Biochemist: The target is a putative bacterial endonuclease, possibly just one domain of it, and the starting design is a 70-residue minibinder.

Target sequence: MFTVYVLHCPSYNKIYIGFTSDLESRLKSHNIFASKGWTIKFRPWVLIYTEEYTSKAEAMKREKNFKGAKGRAEIWNMIKLRKDN

Starting binder: QLLSALDLFNRVLYLLAQEAIKAIRKGGKVNEKQLENLYEAVAVTEPRYLKKYKKIFDEFIKLYEEAIKQ

Structure prediction before any mutation:
């Protein structure tokens, strides 16, 4: 099982798009345990979106699509809708 | 999708908060930076969807503020 996920950092208004075979471990790393990497600079992160795939190749393709202009626009719309609630 | 993401995220924080409470009450070594990171993540999470985990989040916040954040 592979998960494509999106994080939002409210304090800096940043997004992070990734995929993983172990989402819980990856979330713990991003927010708490990692000592290196881009995401530690902008903690805390909120998980705002997930999609699950049985194929690694499909998850990788979806992640790449989300990182494009249309995909990122979709993500920012999700964030806007969360703020309005 | 959003509800699933929120529930999953809250569950991860809940499990970490339970372990943090145990560590703080035990009085042994704690990694203060990791506890601070957890505190910030719990604080940024909107409690609106945290009903089933709220008691543990509230306990962790109180304990952290009393024992660590002086």
């Amino acid at each position: 099982m592979f998960t494509v996920y999106v994080l939002h950092c409210p304090s800096y208004n940043k997004i992070y798009i990734g995929f993983t075979s172990d989402l819980e471990s990856r979330l713990k790393s991003h927010n708490i345990f990692a000592s290196k990497g881009w995401t530690i600079k902008f903690r805390p992160w909120v998980l705002i979106y997930t999609e699950e795939y049985t194929s690694k190749a499909e998850a990788m393709k979806r992640e790449k699509n989300f990182k494009g202009a249309k995909g990122r626009a979709e993500i920012w719309n999700m964030i806007k809708l969360r703020k309005d609630n | 999708q959003l509800l699933s993401a929120l529930d999953l995220f809250n569950r991860v924080l809940y499990l970490l908060a339970q372990e943090a409470i145990k560590a703080i009450r035990k009085g042994g070594k704690v990694n203060e930076k990791q506890l601070e990171n957890l505190y910030e993540a719990v604080a940024v999470t909107e409690p609106r969807y945290l009903k089933k985990y709220k008691k543990i989040f509230d306990e962790f916040i109180k304990l952290y503020e009393e024992a660590i954040k002086q």

Where do they meet?

Structural biologist: Every structure and outcome here comes from a computed model of the complex, and none from an experiment. The binder's first helix lies against the target's strand residues Val46 to Tyr49 and its helical residues Leu23, Glu24 and Lys28. The binder's second helix covers the target's Ile32 and Phe33 and reaches a loop at Pro44. Most of this is nonpolar packing, but binder Arg11 forms a salt bridge with target Glu24, and binder Asn37 hydrogen-bonds to the backbone of target Ile32.

Biochemist: Each round is compared with the reference, meaning the best design so far. What does R48W do to the starting design?

Structural biologist: It is favored by the calculation. Arg48, in a binder loop, has no steady partner, whereas tryptophan packs against the target's Val46 and Arg82. A broad aromatic ring can cover both a valine and the long stem of an arginine, which probably outweighs the contact that binder Leu16 loses with target Ile32. R48W enters the reference.

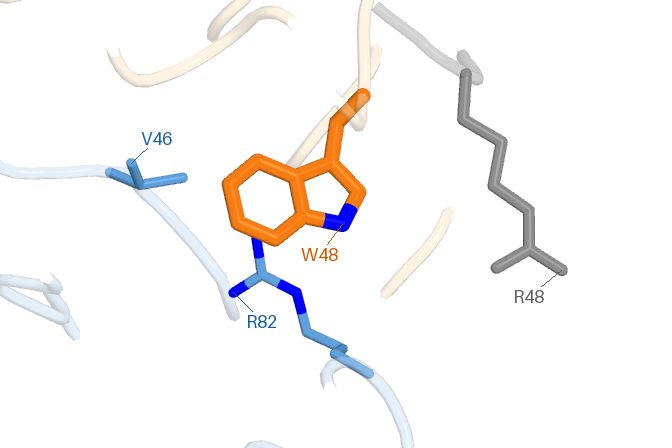
R48W near target Val46 and Arg82, with the old binder laid onto the new pose, the old side chain gray, the new one orange and target residues blue. Dashes in these pictures mark polar contacts in a single prediction; some don't hold up in repeat predictions, and the text doesn't count them.

Biochemist: What about L2F, at the start of the first helix?

Structural biologist: It ranks about the same, so the reference stays. The binder's Leu2 rests on target Ile48 and Arg82, while phenylalanine finds no stable contact. Elsewhere, binder Ala41 picks up target Asn31. Either these changes cancel or the leucine contributes little.

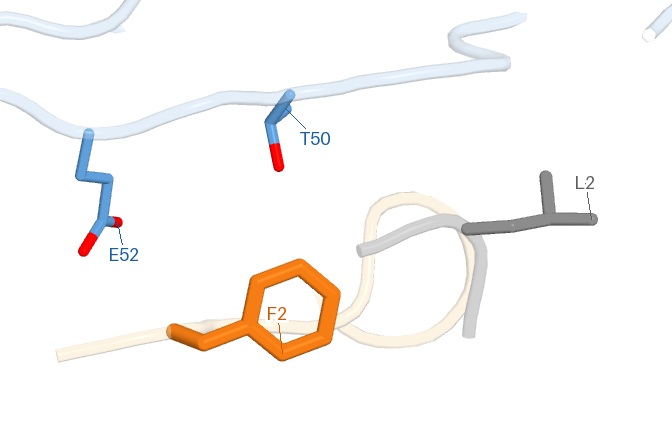
L2F with target Thr50 and Glu52, the old binder laid onto the new pose.

Biochemist: And S4V/F9L, both in that helix?

Structural biologist: The pair is predicted to be tolerated, with no gain, and is not kept. Binder position 4 only grazes target Thr50 as either serine or valine. At position 9, phenylalanine packs on the target's Val46 and Leu47, and leucine on Val46 and Leu27. Binder Val12 also reaches Leu27, and Ala41 again meets Asn31. An aromatic ring seems unnecessary at position 9.

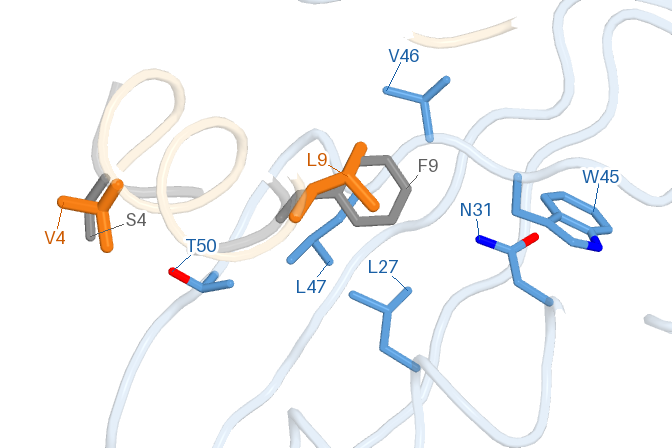
S4V/F9L with target Leu27, Val46, Leu47 and Thr50.

Biochemist: How does N37V fare in the second helix?

Structural biologist: It is expected to be a much weaker binder and is dropped. The binder's Asn37 both packs on target Ile32 and hydrogen-bonds to its backbone. With valine, the model cannot place the binder reliably, so there are no new contacts to read. Valine's side chain cannot make that bond, and its branching suits a helix poorly, so either could be the cause.

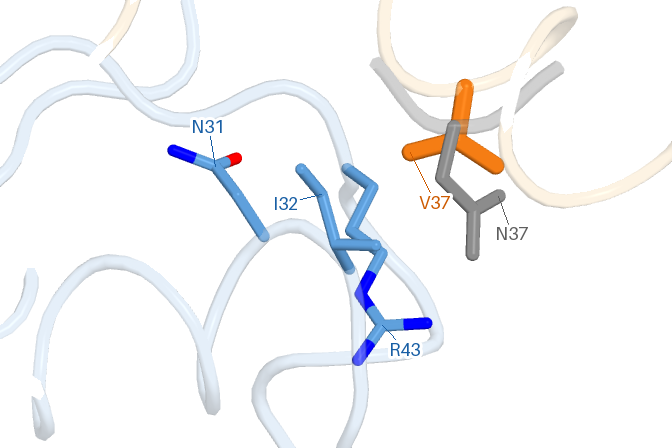
N37V with target Asn31, Ile32 and Arg43.

Biochemist: What happens with F9Q/Q34H, one mutation in each helix?

Structural biologist: That is a predicted gain, and both are carried forward. Gln9 keeps the phenylalanine's packing on target Val46 and Leu47 and adds hydrogen bonds to the backbone of Trp45 and Leu47. An amide can donate and accept, which suits the free backbone groups along a strand's edge. His34 sits on target Ile32 and Phe33, as glutamine did. Binder Leu16 regains Ile32, while Ala41 and Val44 add contacts with target Asn31 and Val46. The new hydrogen bonds are an attractive explanation, but neither mutation appears alone, so the credit belongs to the pair.

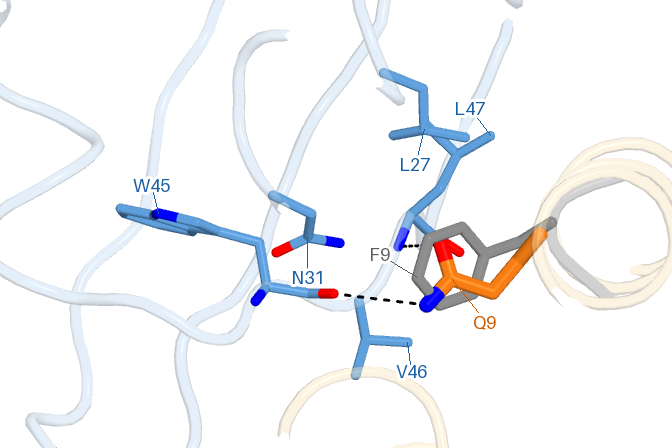
F9Q with target Trp45, Val46 and Leu47.

Biochemist: Back at position 37, what does N37R do?

Structural biologist: The ranking is essentially unchanged, and asparagine stays. Arginine preserves the packing on target Ile32 and the hydrogen bond to its backbone. It also touches target Arg43, though that brings two positive charges together, and binder Leu16 loses Ile32 and Phe33. Taken with the valine result, this suggests that a hydrogen-bond donor matters more here than side-chain length.

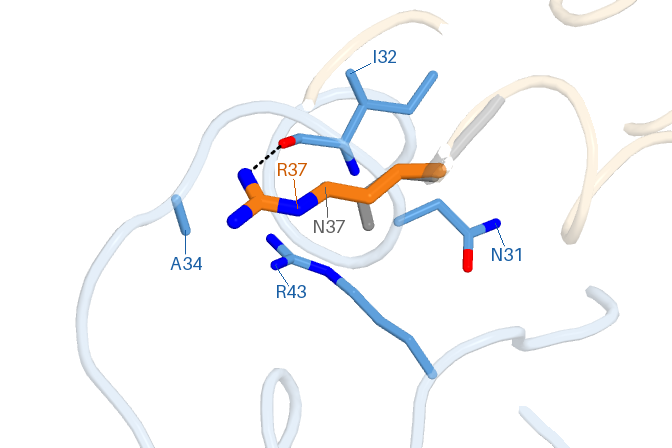
N37R with target Asn31, Ile32 and Arg43.

Biochemist: What comes of A5T/H34Y?

Structural biologist: A large predicted loss, so neither is kept. The binder's Ala5 fits against the target strand at Leu47, Ile48 and Tyr49, whereas threonine touches Leu47 and Thr50. Tyr34 leaves the histidine's place on target Ile32 and Phe33 for Arg43. Binder Leu16 also loses Phe33, and Leu38 loses Ile32. Both new side chains are bigger and may disturb a close fit, but I cannot divide the blame.

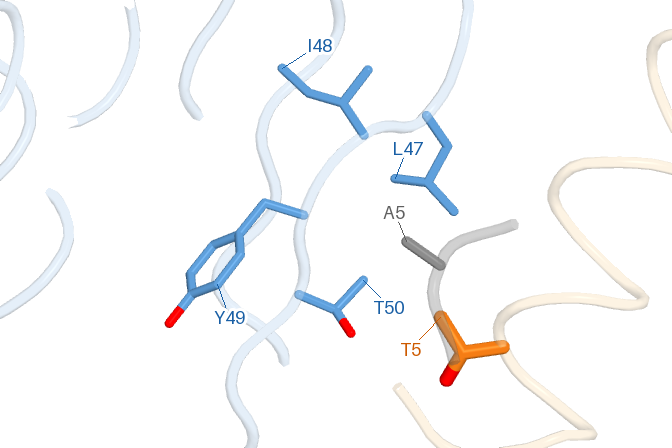
A5T with target Leu47, Ile48, Tyr49 and Thr50.

Biochemist: And R11V/H34W?

Structural biologist: It ranks far worse, and the reference stands. No dependable arrangement of the complex emerges. Valine cannot form the salt bridge that binder Arg11 makes with target Glu24, and tryptophan may be too bulky for the histidine's spot on target Ile32 and Phe33. Either change could be enough.

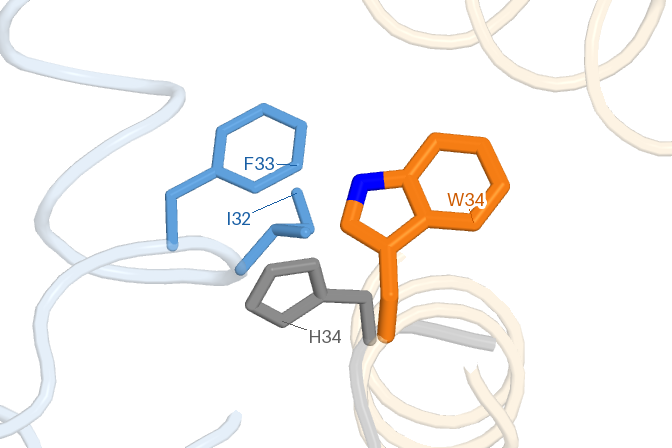
H34W with target Ile32 and Phe33, the variant laid onto the earlier design's pose.

Biochemist: Where does Q9R/L38F land?

Structural biologist: It is strongly disfavored by the calculation and is set aside. Again the binder's position is uncertain, so I can only reason from the reference. Arginine's side chain donates hydrogen bonds but does not accept them, so it may fail to match binder Gln9 along the backbone of target Trp45 and Leu47. Phenylalanine could also crowd target Ile32, where binder Leu38 packs.

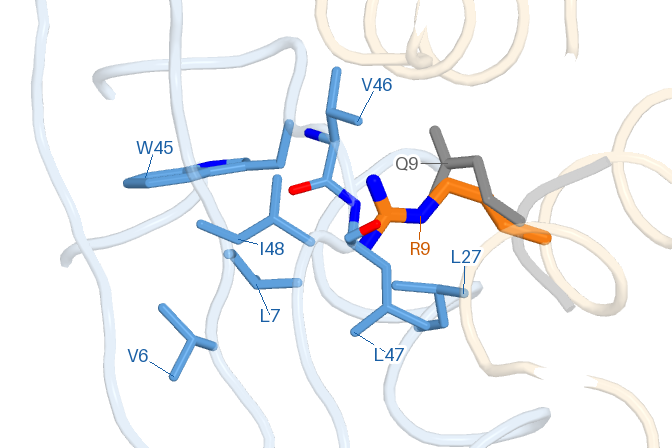
Q9R with target Leu27, Trp45, Val46 and Leu47, the variant laid onto the earlier design's pose.

Biochemist: What if H34Y/L38F are combined?

Structural biologist: The combination is predicted to be very damaging and is not adopted. The model finds no convincing way to seat the binder. In the reference, the binder's His34 and Leu38 both touch target Ile32, with His34 also on Phe33, and two larger rings may not fit there. Every variant with a larger aromatic at either position has fared badly, though each carries two mutations.

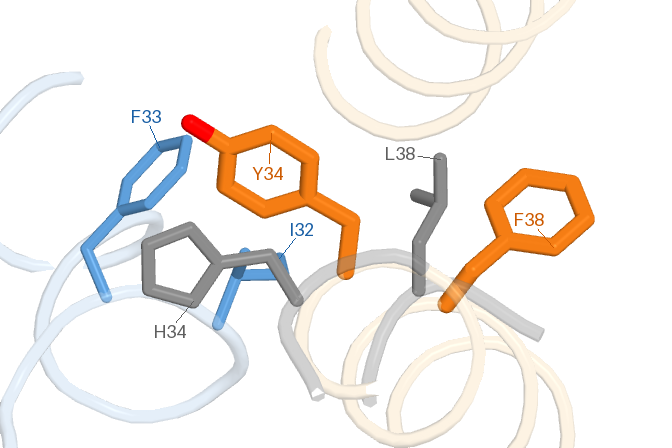
H34Y/L38F with target Ile32 and Phe33, the variant laid onto the earlier design's pose.

Biochemist: How about L2Y?

Structural biologist: The calculation is indifferent to it, and the reference holds. Binder Leu2 packs on target Ile48, while tyrosine, like phenylalanine before it, has no lasting partner. Giving up that contact at no apparent cost suggests that it carries little of the interface.

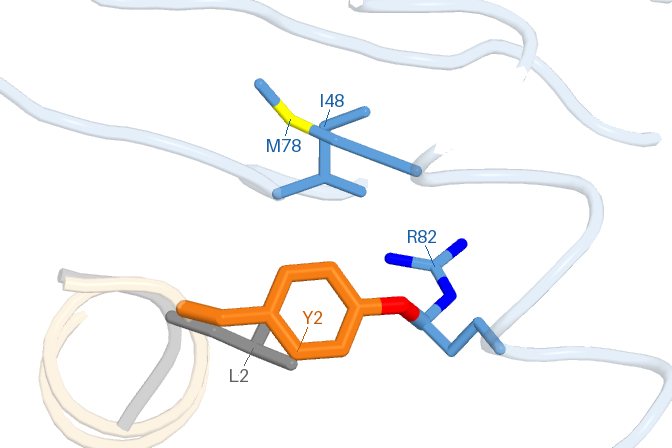
L2Y with target Ile48, Met78 and Arg82.

Biochemist: What is the outcome of Q1S/L6T?

Structural biologist: There is no clear predicted gain or loss, so neither is retained. Gln1, at the binder's tip, lies on target Tyr49, and serine makes no consistent contact in its place. Binder Leu6 only brushes target Leu47, and threonine brushes Leu47 and Arg82. Both positions look peripheral in this variant.

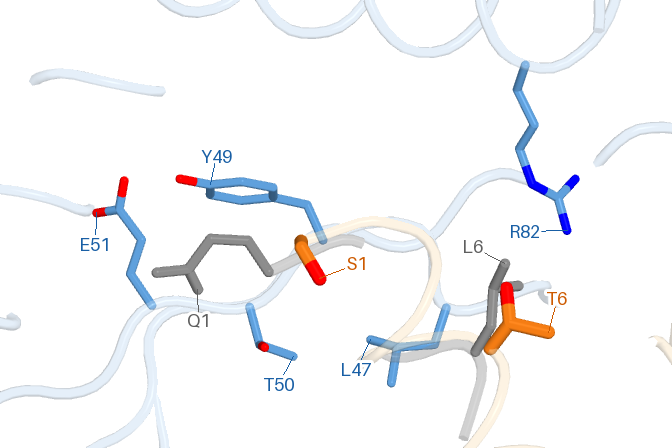
Q1S/L6T with target Leu47, Tyr49, Thr50 and Arg82.

Biochemist: And Q1S/L2Q?

Structural biologist: This pair is predicted to be advantageous and becomes part of the reference. Ser1 gives up the glutamine's packing on target Tyr49, but its backbone now hydrogen-bonds to target Thr50, including a backbone-to-backbone bond. Gln2 packs on target Tyr49 and Met78, where leucine touched Ile48. The binder's tip seems to settle against the strand in a new way. Q1S made no such bonds alongside L6T, so the effect probably depends on its neighbor, although L2Q is never seen alone.

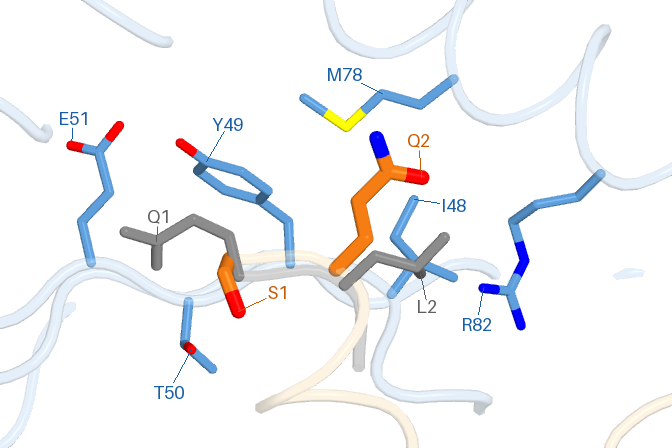
Q1S/L2Q with target Ile48, Tyr49, Thr50 and Met78.

Biochemist: What does L8R do, further along the first helix?

Structural biologist: It is expected to be a far weaker binder, and leucine stays. The binder's Leu8 nestles against the target's Leu23 and Leu47. Arginine abandons both for a hydrogen bond to target Thr50 and a salt bridge with Glu52. Meanwhile binder Ser1 loses its bonds to Thr50 and Gln2 loses Tyr49, though Leu16 gains target Lys28. The new polar contacts apparently cannot make up for lost hydrophobic packing and a dislodged tip.

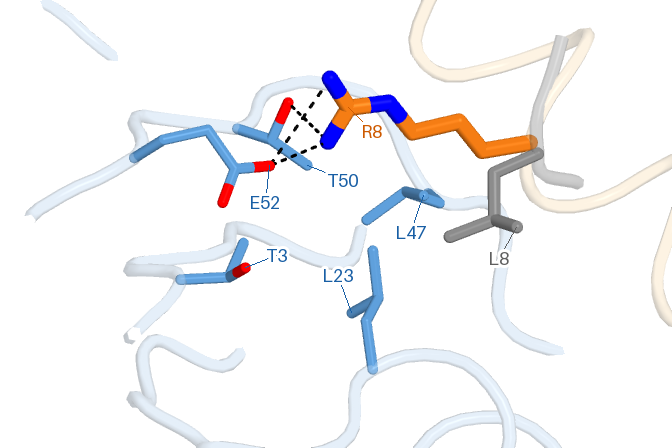
L8R with target Leu23, Leu47, Thr50 and Glu52.

Biochemist: How does S4E/L6T compare?

Structural biologist: It ranks level with the reference and is not taken up. Binder Ser4 hardly touches target Thr50, and glutamate puts a negative charge near target Glu52. Thr6 skims target Leu47 and Arg82, where leucine skimmed only Leu47, and binder Leu16 gains target Lys28. Any repulsion appears mild or offset, as is plausible at the rim of an interface.

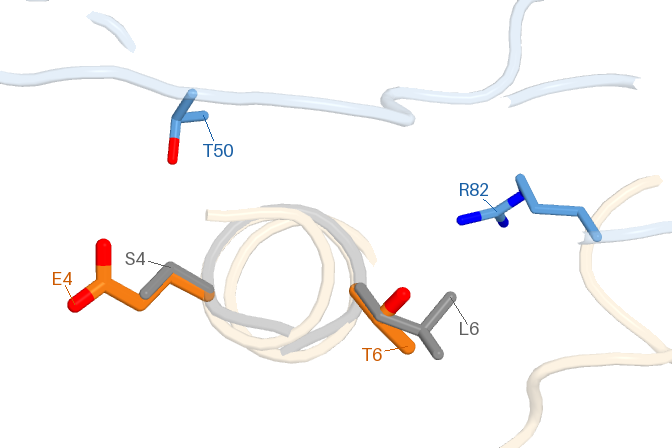
S4E/L6T with target Thr50 and Arg82.

Biochemist: What about Q2S?

Structural biologist: It is predicted to be neutral, so glutamine remains. Serine trades the binder's packing on target Tyr49 and Met78 for a hydrogen bond to the backbone of target Ile48. The earlier gain therefore seems not to need glutamine specifically, since another polar residue does about as well.

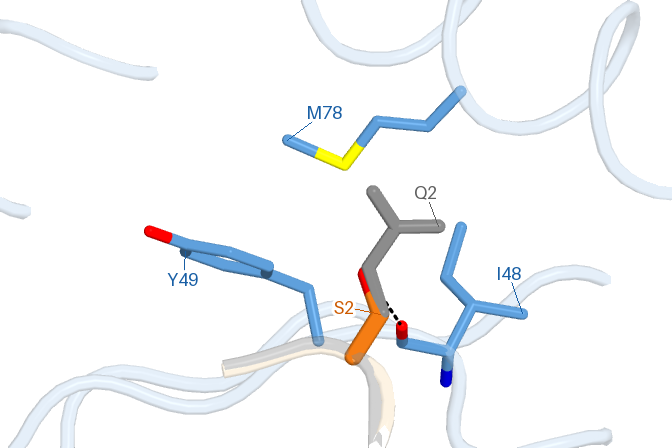
Q2S with target Ile48, Tyr49 and Met78.

Biochemist: Which design comes out best overall?

Structural biologist: The one carrying Q1S/L2Q/F9Q/Q34H/R48W. It ranks far better than the start, and its interface is predicted with confidence, though real binding is unknown.

Final binder: SQLSALDLQNRVLYLLAQEAIKAIRKGGKVNEKHLENLYEAVAVTEPWYLKKYKKIFDEFIKLYEEAIKQ

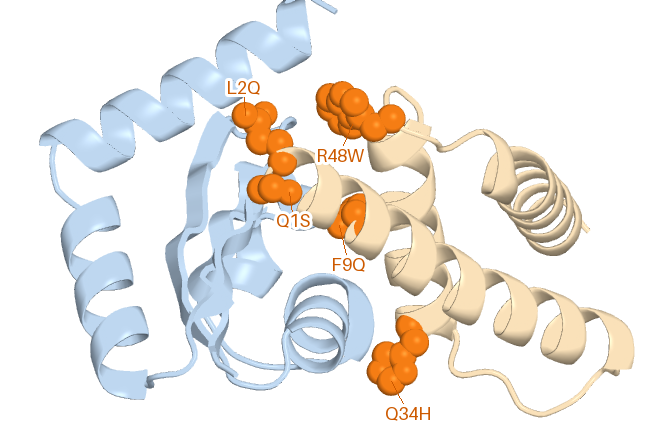
The whole final complex, with the target pale blue, the binder pale orange and the side chains that differ from the start as orange spheres.

Biochemist: So what does this target want from a binder?

Structural biologist: The predictions favor hydrophobic packing combined with hydrogen bonds to the target's backbone. Along the target strand, that means the binder's small Ala5, nonpolar Leu8 against Leu23 and Leu47, Gln9 bonding to Trp45 and Leu47, and aromatic Trp48 over Val46 and Arg82. At the binder's tip, Ser1 with a polar neighbor does well against the strand near Thr50. Around target Ile32 and Phe33, the favored binder residues are the moderately sized His34 and Leu38, with a hydrogen-bond donor at 37. Binder Arg11 pairs with target Glu24, though its worth is never isolated, and binder positions 4 and 6 appear permissive.

The clearest changes to avoid are arginine at binder position 8 and valine at 37. Larger aromatics at 34 or 38, threonine at 5, arginine at 9 and valine at 11 are also suspect, but the predictions count against those only in pairs.